Student: What surface of the target, N-acetylmuramoyl-L-alanine amidase, does this nanobody cover?

Tutor: A patch made mostly of loops, with a helix alongside, mixing aromatic, small nonpolar and basic side chains. Every structure and effect here is a prediction; none comes from binding measurements.

Student: Here is the target: MKLKKSKRTIKYIVVHCTATPEGREHTAQDIDRWHKQRGFKEIGYNYVVKLDGTIELGRDVDKIPAHVEGYNANSIGITYVGGVDKDKFRAKDTRTEAQKKSLMVLLKELRKLYPTAQILGHRDFKGVNKACPSFDAKEEYKNI

And the starting nanobody: EVQLVESGGGLVQAGGSLRLSCVASGITYPLAMLAWYRQPPGNERDWVATIHYDIIYYADSVKGRFTVSRDNAKNTLYLQMNSLEPEDTATYYCWDFENNIWGQGTLVTVSS

A model of the two together, with the target as the first chain:
């Protein structure tokens, strides 16, 4: 795939989950609606990876995303749909095989655009011990 | 720093009602996902209900008896508990997924 390169200086590529139950599909449009209800101007992520592996565009990469307070100006935000189990709503790595493949492809393409950016999960930022993205993205993607 | 404080617990007779509150502080925006859990004496913490934006989910054991609501102006999550049974006796906890923060809990005792 061919991605638009941001005009912003990108130091971080951050992986999130939507914190939605395993198996429930959502779209970038759904997330845009939720984020507007929360008080954002639009969807806070730049990319959304759906359960079937479809990569949808969110906020334009030239605009500052809204996903990690204090780090938005120099980052790209990616979310995958899922991140909690459907029975007890606890953090769970719910990524489908299609999502795992699409995340890998997306991150490798982003690496071509931003050779020195760190690939991190939301949990890897200082402060509160976060569950998002419900797997260790920093470790999983360390060789990209 | 995000903090959650539960209140509204107490002693109630079977068949009665009680409303719990969970107040969030230290936030810039309303929290996306909040949940109620409960821990019966001597048992593991069990999921009760979750609100994710405008979508609400309930455990089967509480459907039709418990109702979740929120007031974003007050940063408060509510749990309205009706038709209480002795099996609902537990310490009730509020949980914020995004920050992985639990409240300290509020005890509900339902007597027969």
């Amino acid at each position: 795939m061919k991605l638009k390169k941001s005009k912003r200086t990108i130091k971080y590529i951050v992986v999130h989950c939507t914190a939605t139950p395993e198996g429930r599909e959502h779209t970038a449009q759904d997330i845009d609606r939720w984020h507007k209800q929360r008080g954002f101007k639009e969807i806070g992520y730049n990319y959304v990876v759906k359960l079937d592996g479809t990569i949808e565009l969110g906020r334009d990469v030239d605009k500052i995303p809204a996903h990690v307070e204090g780090y938005n100006a120099n980052s790209i935000g990616i979310t995958y749909v899922g991140g909690v189990d459907k029975d007890k709503f606890r953090a769970k790595d719910t990524r489908t095989e299609a999502q795992k493949k699409s995340l890998m492809v997306l991150l490798k393409e982003l690496r071509k655009l931003y050779p020195t950016a760190q690939i991190l999960g939301h949990r890897d930022f200082k402060g509160v011990n976060k569950a998002c993205p419900s797997f260790d993205a920093k470790e999983e993607y360390k060789n990209i | 720093e995000v903090q959650l404080v539960e209140s509204g617990g107490g002693l109630v007779q079977a068949g009665g009602s009680l409303r719990l509150s969970c107040v969030a502080s230290g936030i810039t925006y309303p929290l996306a996902m909040l949940a109620w859990y409960r821990q019966p004496p001597g048992n593991e913490r069990d999921w009760v209900a979750t609100i994710h934006y405008d979508i609400i989910y309930y455990a089967d054991s509480v459907k039709g008896r418990f109702t979740v609501s929120r007031d974003n102006a007050k940063n408060t999550l509510y749990l309205q508990m009706n038709s209480l049974e002795p099996e609902d006796t537990a310490t009730y906890y509020c949980w914020d997924f995004e920050n992985n923060i639990w409240g300290q809990g509020t005890l509900v005792t339902v007597s027969s």

Numbering runs sequentially along each chain, without an antibody scheme. What do the binder mutations L34I in CDR1 and F97W in CDR3 do?

Tutor: This mutant outperforms the start in silico and becomes the incumbent, the design to beat. Trp97 keeps phenylalanine's contacts with target Cys17, Ala19, Val84, Ala91 and Ala131, and adds Cys132. Position 34 makes no lasting contact either way. The larger ring may fill this nonpolar pocket better, though the two mutations' effects can't be separated.

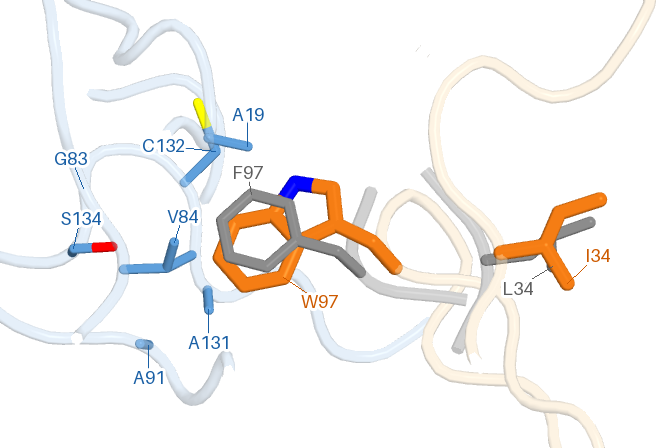
F97W, made with L34I, near target Ala19, Val84 and Cys132, with the old side chain gray, the new orange and target residues blue. Each close-up shows one of several predicted models, with close polar atoms joined by dashes; only those that persist from model to model count as bonds in the text.

Student: What about W97T?

Tutor: It ranks lower than the incumbent. Threonine loses all of the ring's pocket contacts, and several CDR1 contacts go too. It is probably too small for the space.

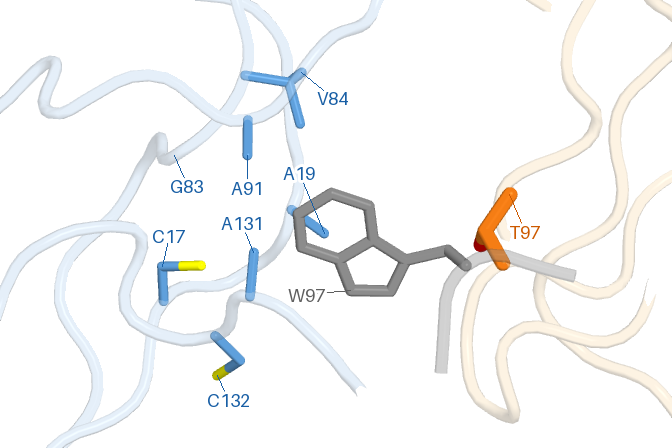
W97T with target Cys17, Ala19, Val84 and Ala91.

Student: And L31Y in CDR1 with H52L in CDR2?

Tutor: The predicted effect is strongly negative. Tyr31 reaches target Gln37, where leucine only grazed Arg38. But His52 hydrogen-bonded to the backbone of target Thr18 and Ala19 and lay against Ala19, Thr20 and Trp34; Leu52 keeps only Thr20. Its inability to form those bonds is a plausible cause, though either mutation could contribute.

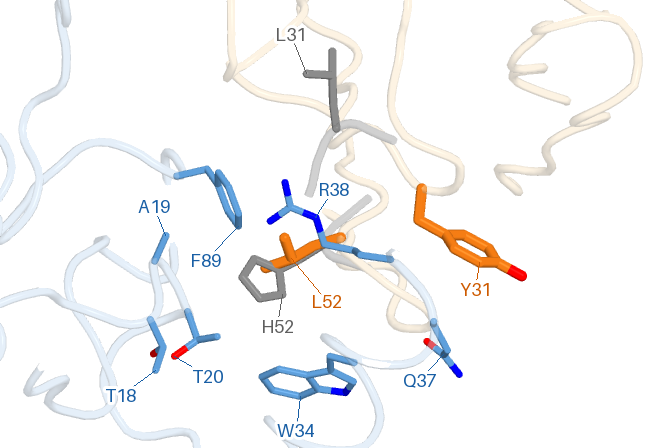
H52L and L31Y with target Thr18, Ala19, Trp34 and Gln37.

Student: How does Y29R in CDR1 fare?

Tutor: It is predicted to boost binding and is carried forward. Tyrosine rested against target Arg38 and Phe40. Arginine keeps Phe40 and hydrogen-bonds to the backbone of Arg38 and Gly39. Backbone carbonyls may explain how a positive side chain suits this basic surface.

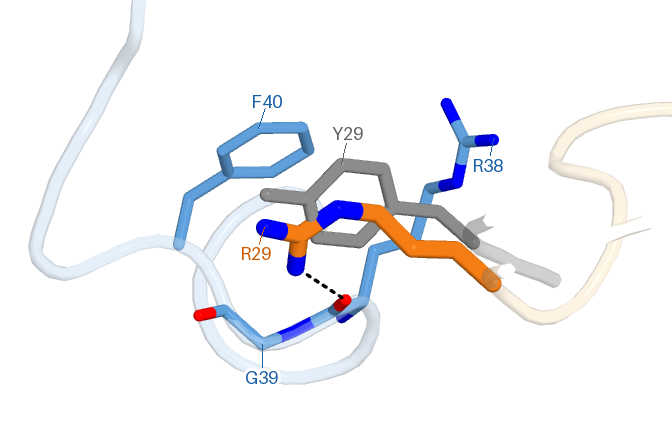
Y29R with target Arg38, Gly39 and Phe40.

Student: What happens with Y57S in CDR2?

Tutor: The mutant is predicted to bind much more weakly. Tyrosine spans target Pro21, Arg24 and Phe89, while serine touches only Phe89. New CDR3 bonds to target Asn129 apparently can't replace that broad ring.

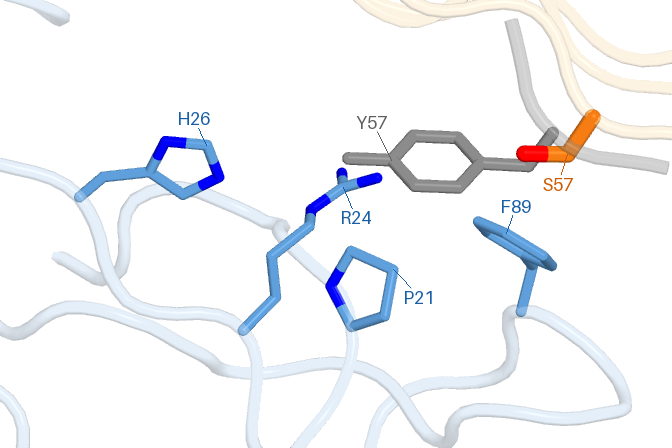
Y57S with target Pro21, Arg24 and Phe89.

Student: And D54V, in the same loop?

Tutor: It underperforms in silico. Asp54 forms a salt bridge with Arg33 and hydrogen bonds with Trp34 and Gln37, all on the target's helix. Valine merely brushes Gln37, suggesting that this spot needs the carboxylate.

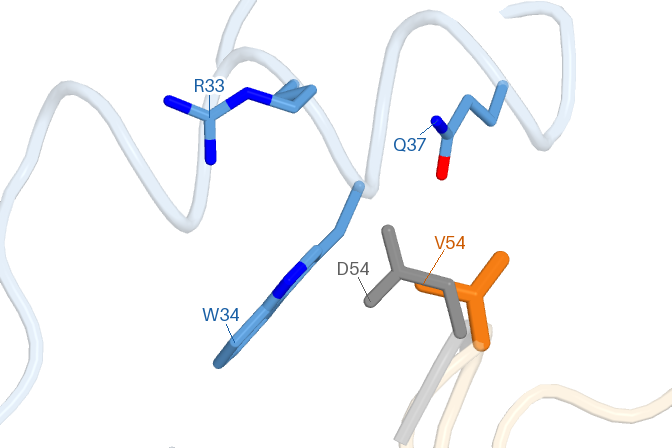
D54V with target Arg33, Trp34 and Gln37.

Student: What does Y57W do?

Tutor: It ranks lower. Tryptophan touches the same target residues as tyrosine, Pro21, Arg24 and Phe89, so the contacts don't explain the drop.

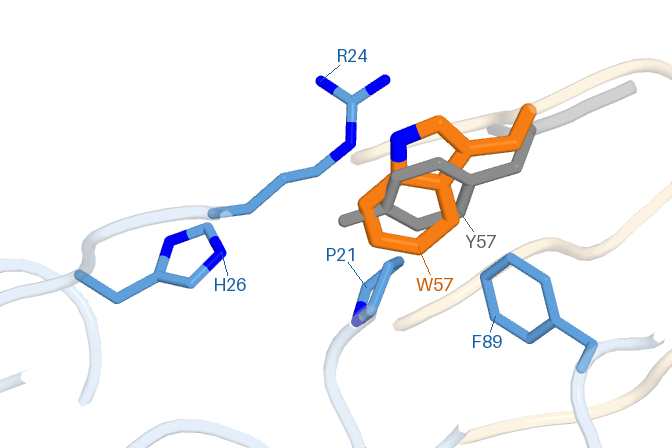
Y57W with target Pro21, Arg24 and Phe89.

Student: How about P30Y in CDR1 with E98W in CDR3?

Tutor: The ranking is about level, so the incumbent stays. Tyr30 swaps proline's backbone bond to target Arg38 for packing against Gln37 and Arg38. Trp98 gives up glutamate's salt bridge to Arg38 and backbone bond to Lys130, settling against target Thr18, Ala19, His122 and Cys132. Binder Arg29 loses its contacts. Gains and losses may cancel.

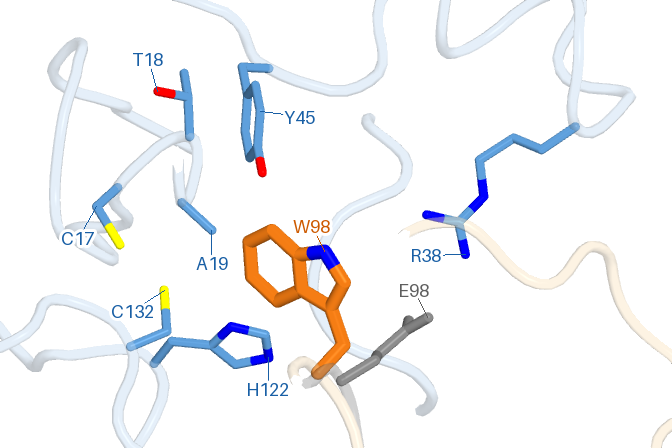
E98W, made with P30Y, near target Thr18, Ala19, Arg38 and His122.

Student: And E98D?

Tutor: The predicted effect is positive, making this the new incumbent. Glutamate formed a salt bridge with target Arg38 alone; aspartate bridges both Arg38 and Lys130. The shorter side chain seems to place its charge better between them.

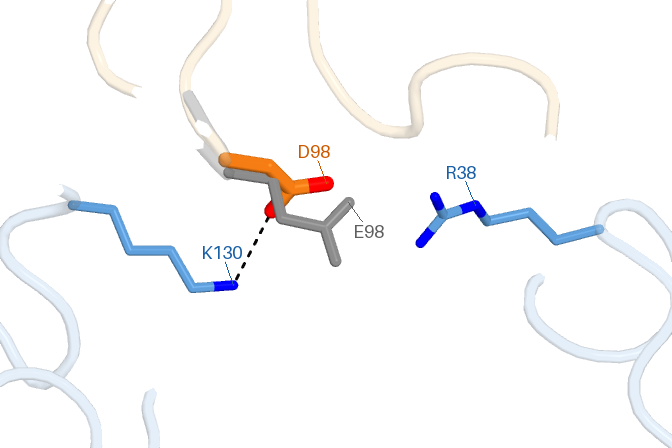
E98D with target Arg38 and Lys130.

Student: What about W95F in CDR3?

Tutor: It is predicted to diminish binding sharply. Trp95 only skims target Phe89, and phenylalanine makes no steady contact, which explains little. However, binder His52 and Tyr57 also lose contacts, so tryptophan may support the binding surface indirectly.

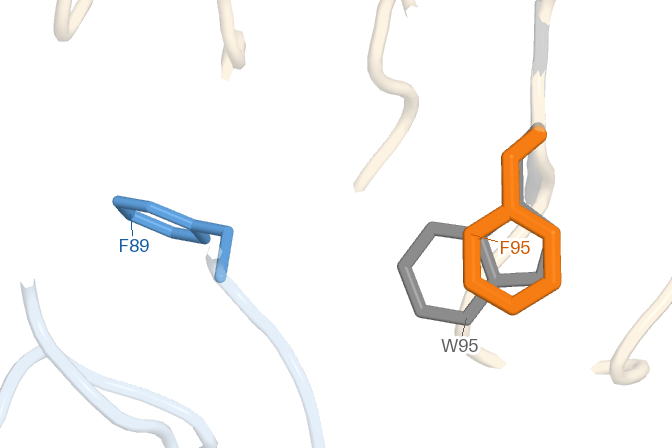
W95F with target Phe89.

Student: And H52Q with Y53L, both in CDR2?

Tutor: The pair underperforms in silico. Gln52 keeps the bonds to the backbone of target Thr18 and Ala19 but loses histidine's packing. Leu53 retains target Trp34 and Arg38 but loses His35. The rings may offer a fit beyond hydrogen bonding, though neither mutation is isolated.

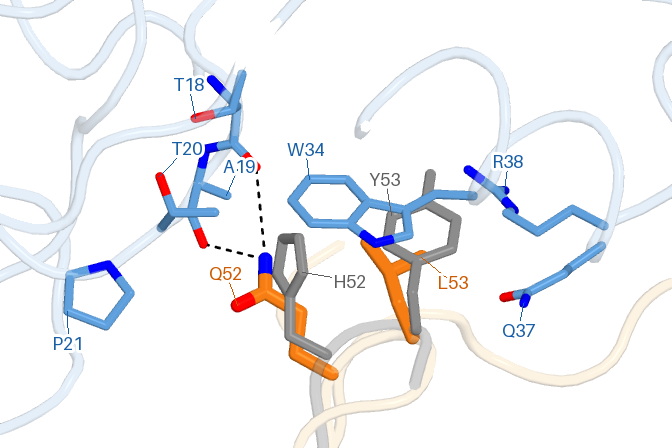
H52Q and Y53L with target Thr18, Ala19, Trp34 and Arg38.

Student: What comes of D54S with W97D?

Tutor: This mutant ranks far lower. Ser54 loses the salt bridge and hydrogen bonds to the target's helix. Asp97 gains a salt bridge to target Lys130 but abandons the nonpolar pocket, probably a poor trade. Both losses echo the earlier single mutants at these positions.

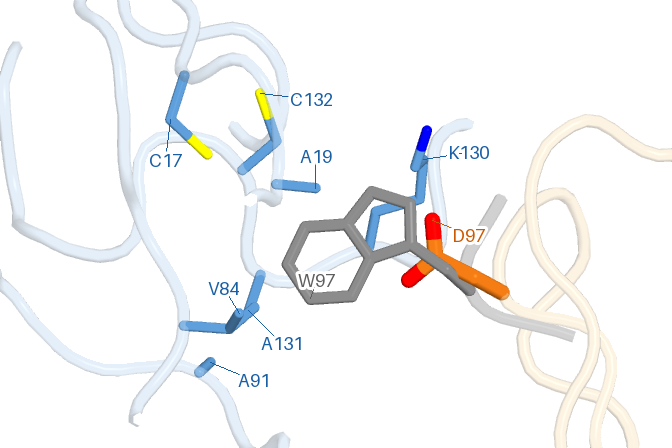
W97D, made with D54S, near target Ala19, Val84 and Lys130.

Student: And R29Q with T50A in CDR2?

Tutor: Predicted binding is weaker. Gln29 leans on target Arg38, without arginine's backbone bond or its contact with Phe40. Ala50 touches target Phe89 as threonine did. That points toward position 29, without clearing T50A.

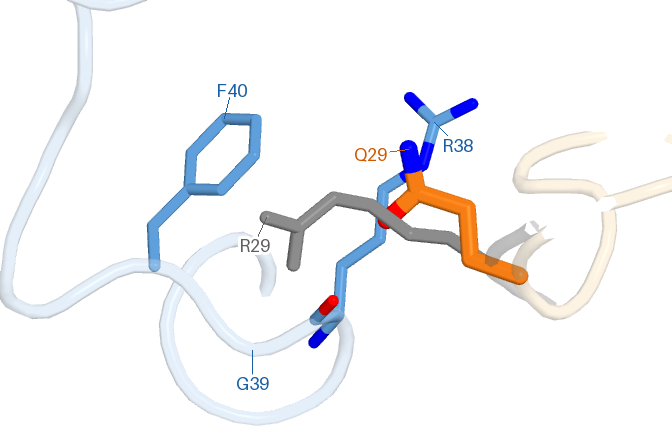
R29Q, made with T50A, near target Arg38, Gly39 and Phe40.

Student: How does Y57I with D98G compare?

Tutor: It underperforms badly in silico. The incumbent's Tyr57 hydrogen-bonds to target Arg24 besides covering Pro21, Arg24 and Phe89; isoleucine scarcely reaches them. Gly98 trades both salt bridges for a backbone bond to target Lys130. Either loss could matter.

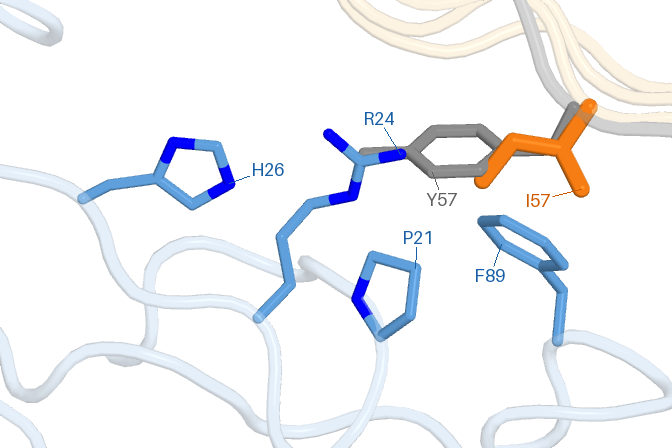
Y57I, made with D98G, near target Pro21, Arg24 and Phe89.

Student: What about T50W with Y57E?

Tutor: The predicted effect is negative, and large. Trp50 adds target Val84 to its Phe89 contact. Glu57 forms a salt bridge with target Arg24 and keeps Phe89, but leaves Pro21. Charge may be a poor substitute for tyrosine's ring, or the bulky Trp50 may disturb the fit.

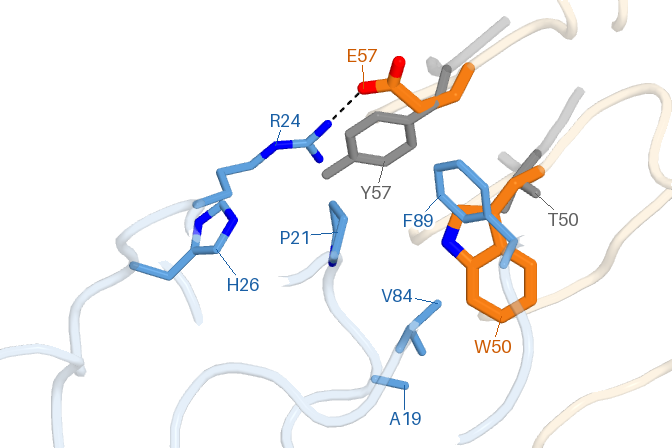
Y57E and T50W with target Pro21, Arg24, Val84 and Phe89.

Student: And A32Y in CDR1 with H52M?

Tutor: They rank far below the incumbent. Tyr32 touches target Arg38, as alanine did. Met52 keeps target Thr20 and Trp34 but loses the bonds to the Thr18 and Ala19 backbone. As with Leu52, a nonpolar side chain seems ill suited here, although A32Y may share the blame.

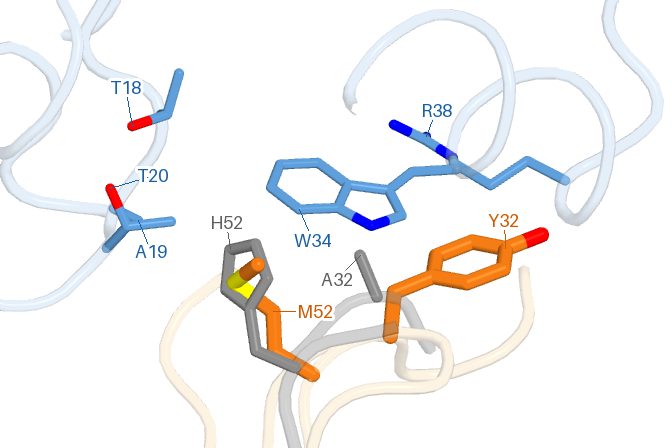
H52M and A32Y with target Thr18, Ala19, Trp34 and Arg38.

Student: Which design is best overall?

Tutor: The one carrying Y29R, L34I, F97W and E98D. It ranks far higher than the start, with a confidently predicted interface: EVQLVESGGGLVQAGGSLRLSCVASGITRPLAMIAWYRQPPGNERDWVATIHYDIIYYADSVKGRFTVSRDNAKNTLYLQMNSLEPEDTATYYCWDWDNNIWGQGTLVTVSS

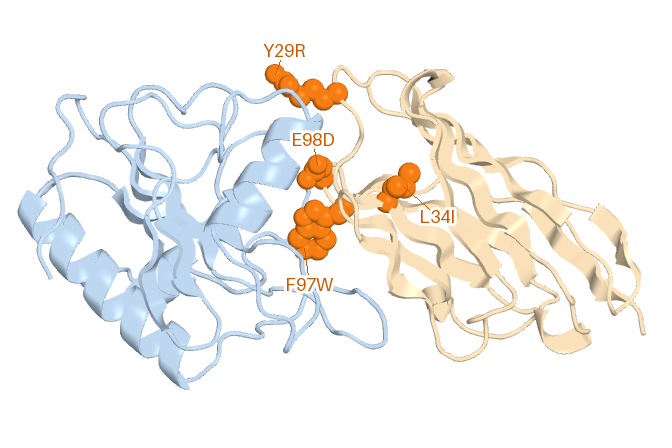
The final complex, with the target pale blue, the binder pale orange and side chains that differ from the start as orange spheres.

Student: So what does this target want from a binder?

Tutor: The predictions favor tryptophan at binder position 97, in the pocket around target Ala19, Val84 and Cys132, and tyrosine at 57, across target Pro21, Arg24 and Phe89. They favor aspartates at 54, facing target Arg33, and at 98, between target Arg38 and Lys130. Arginine suits 29, where it reaches the target's backbone. Histidine at 52 combines backbone bonds with packing, though it was only ever replaced alongside another residue.

They argue against shrinking the side chains at 57 or 97, enlarging 57 to tryptophan, removing the acid at 54, or replacing Trp95, despite its slight contact. Mutants that exchange a well-seated ring for a salt bridge also rank poorly, so the predictions favor adding polar contacts while keeping the packing intact.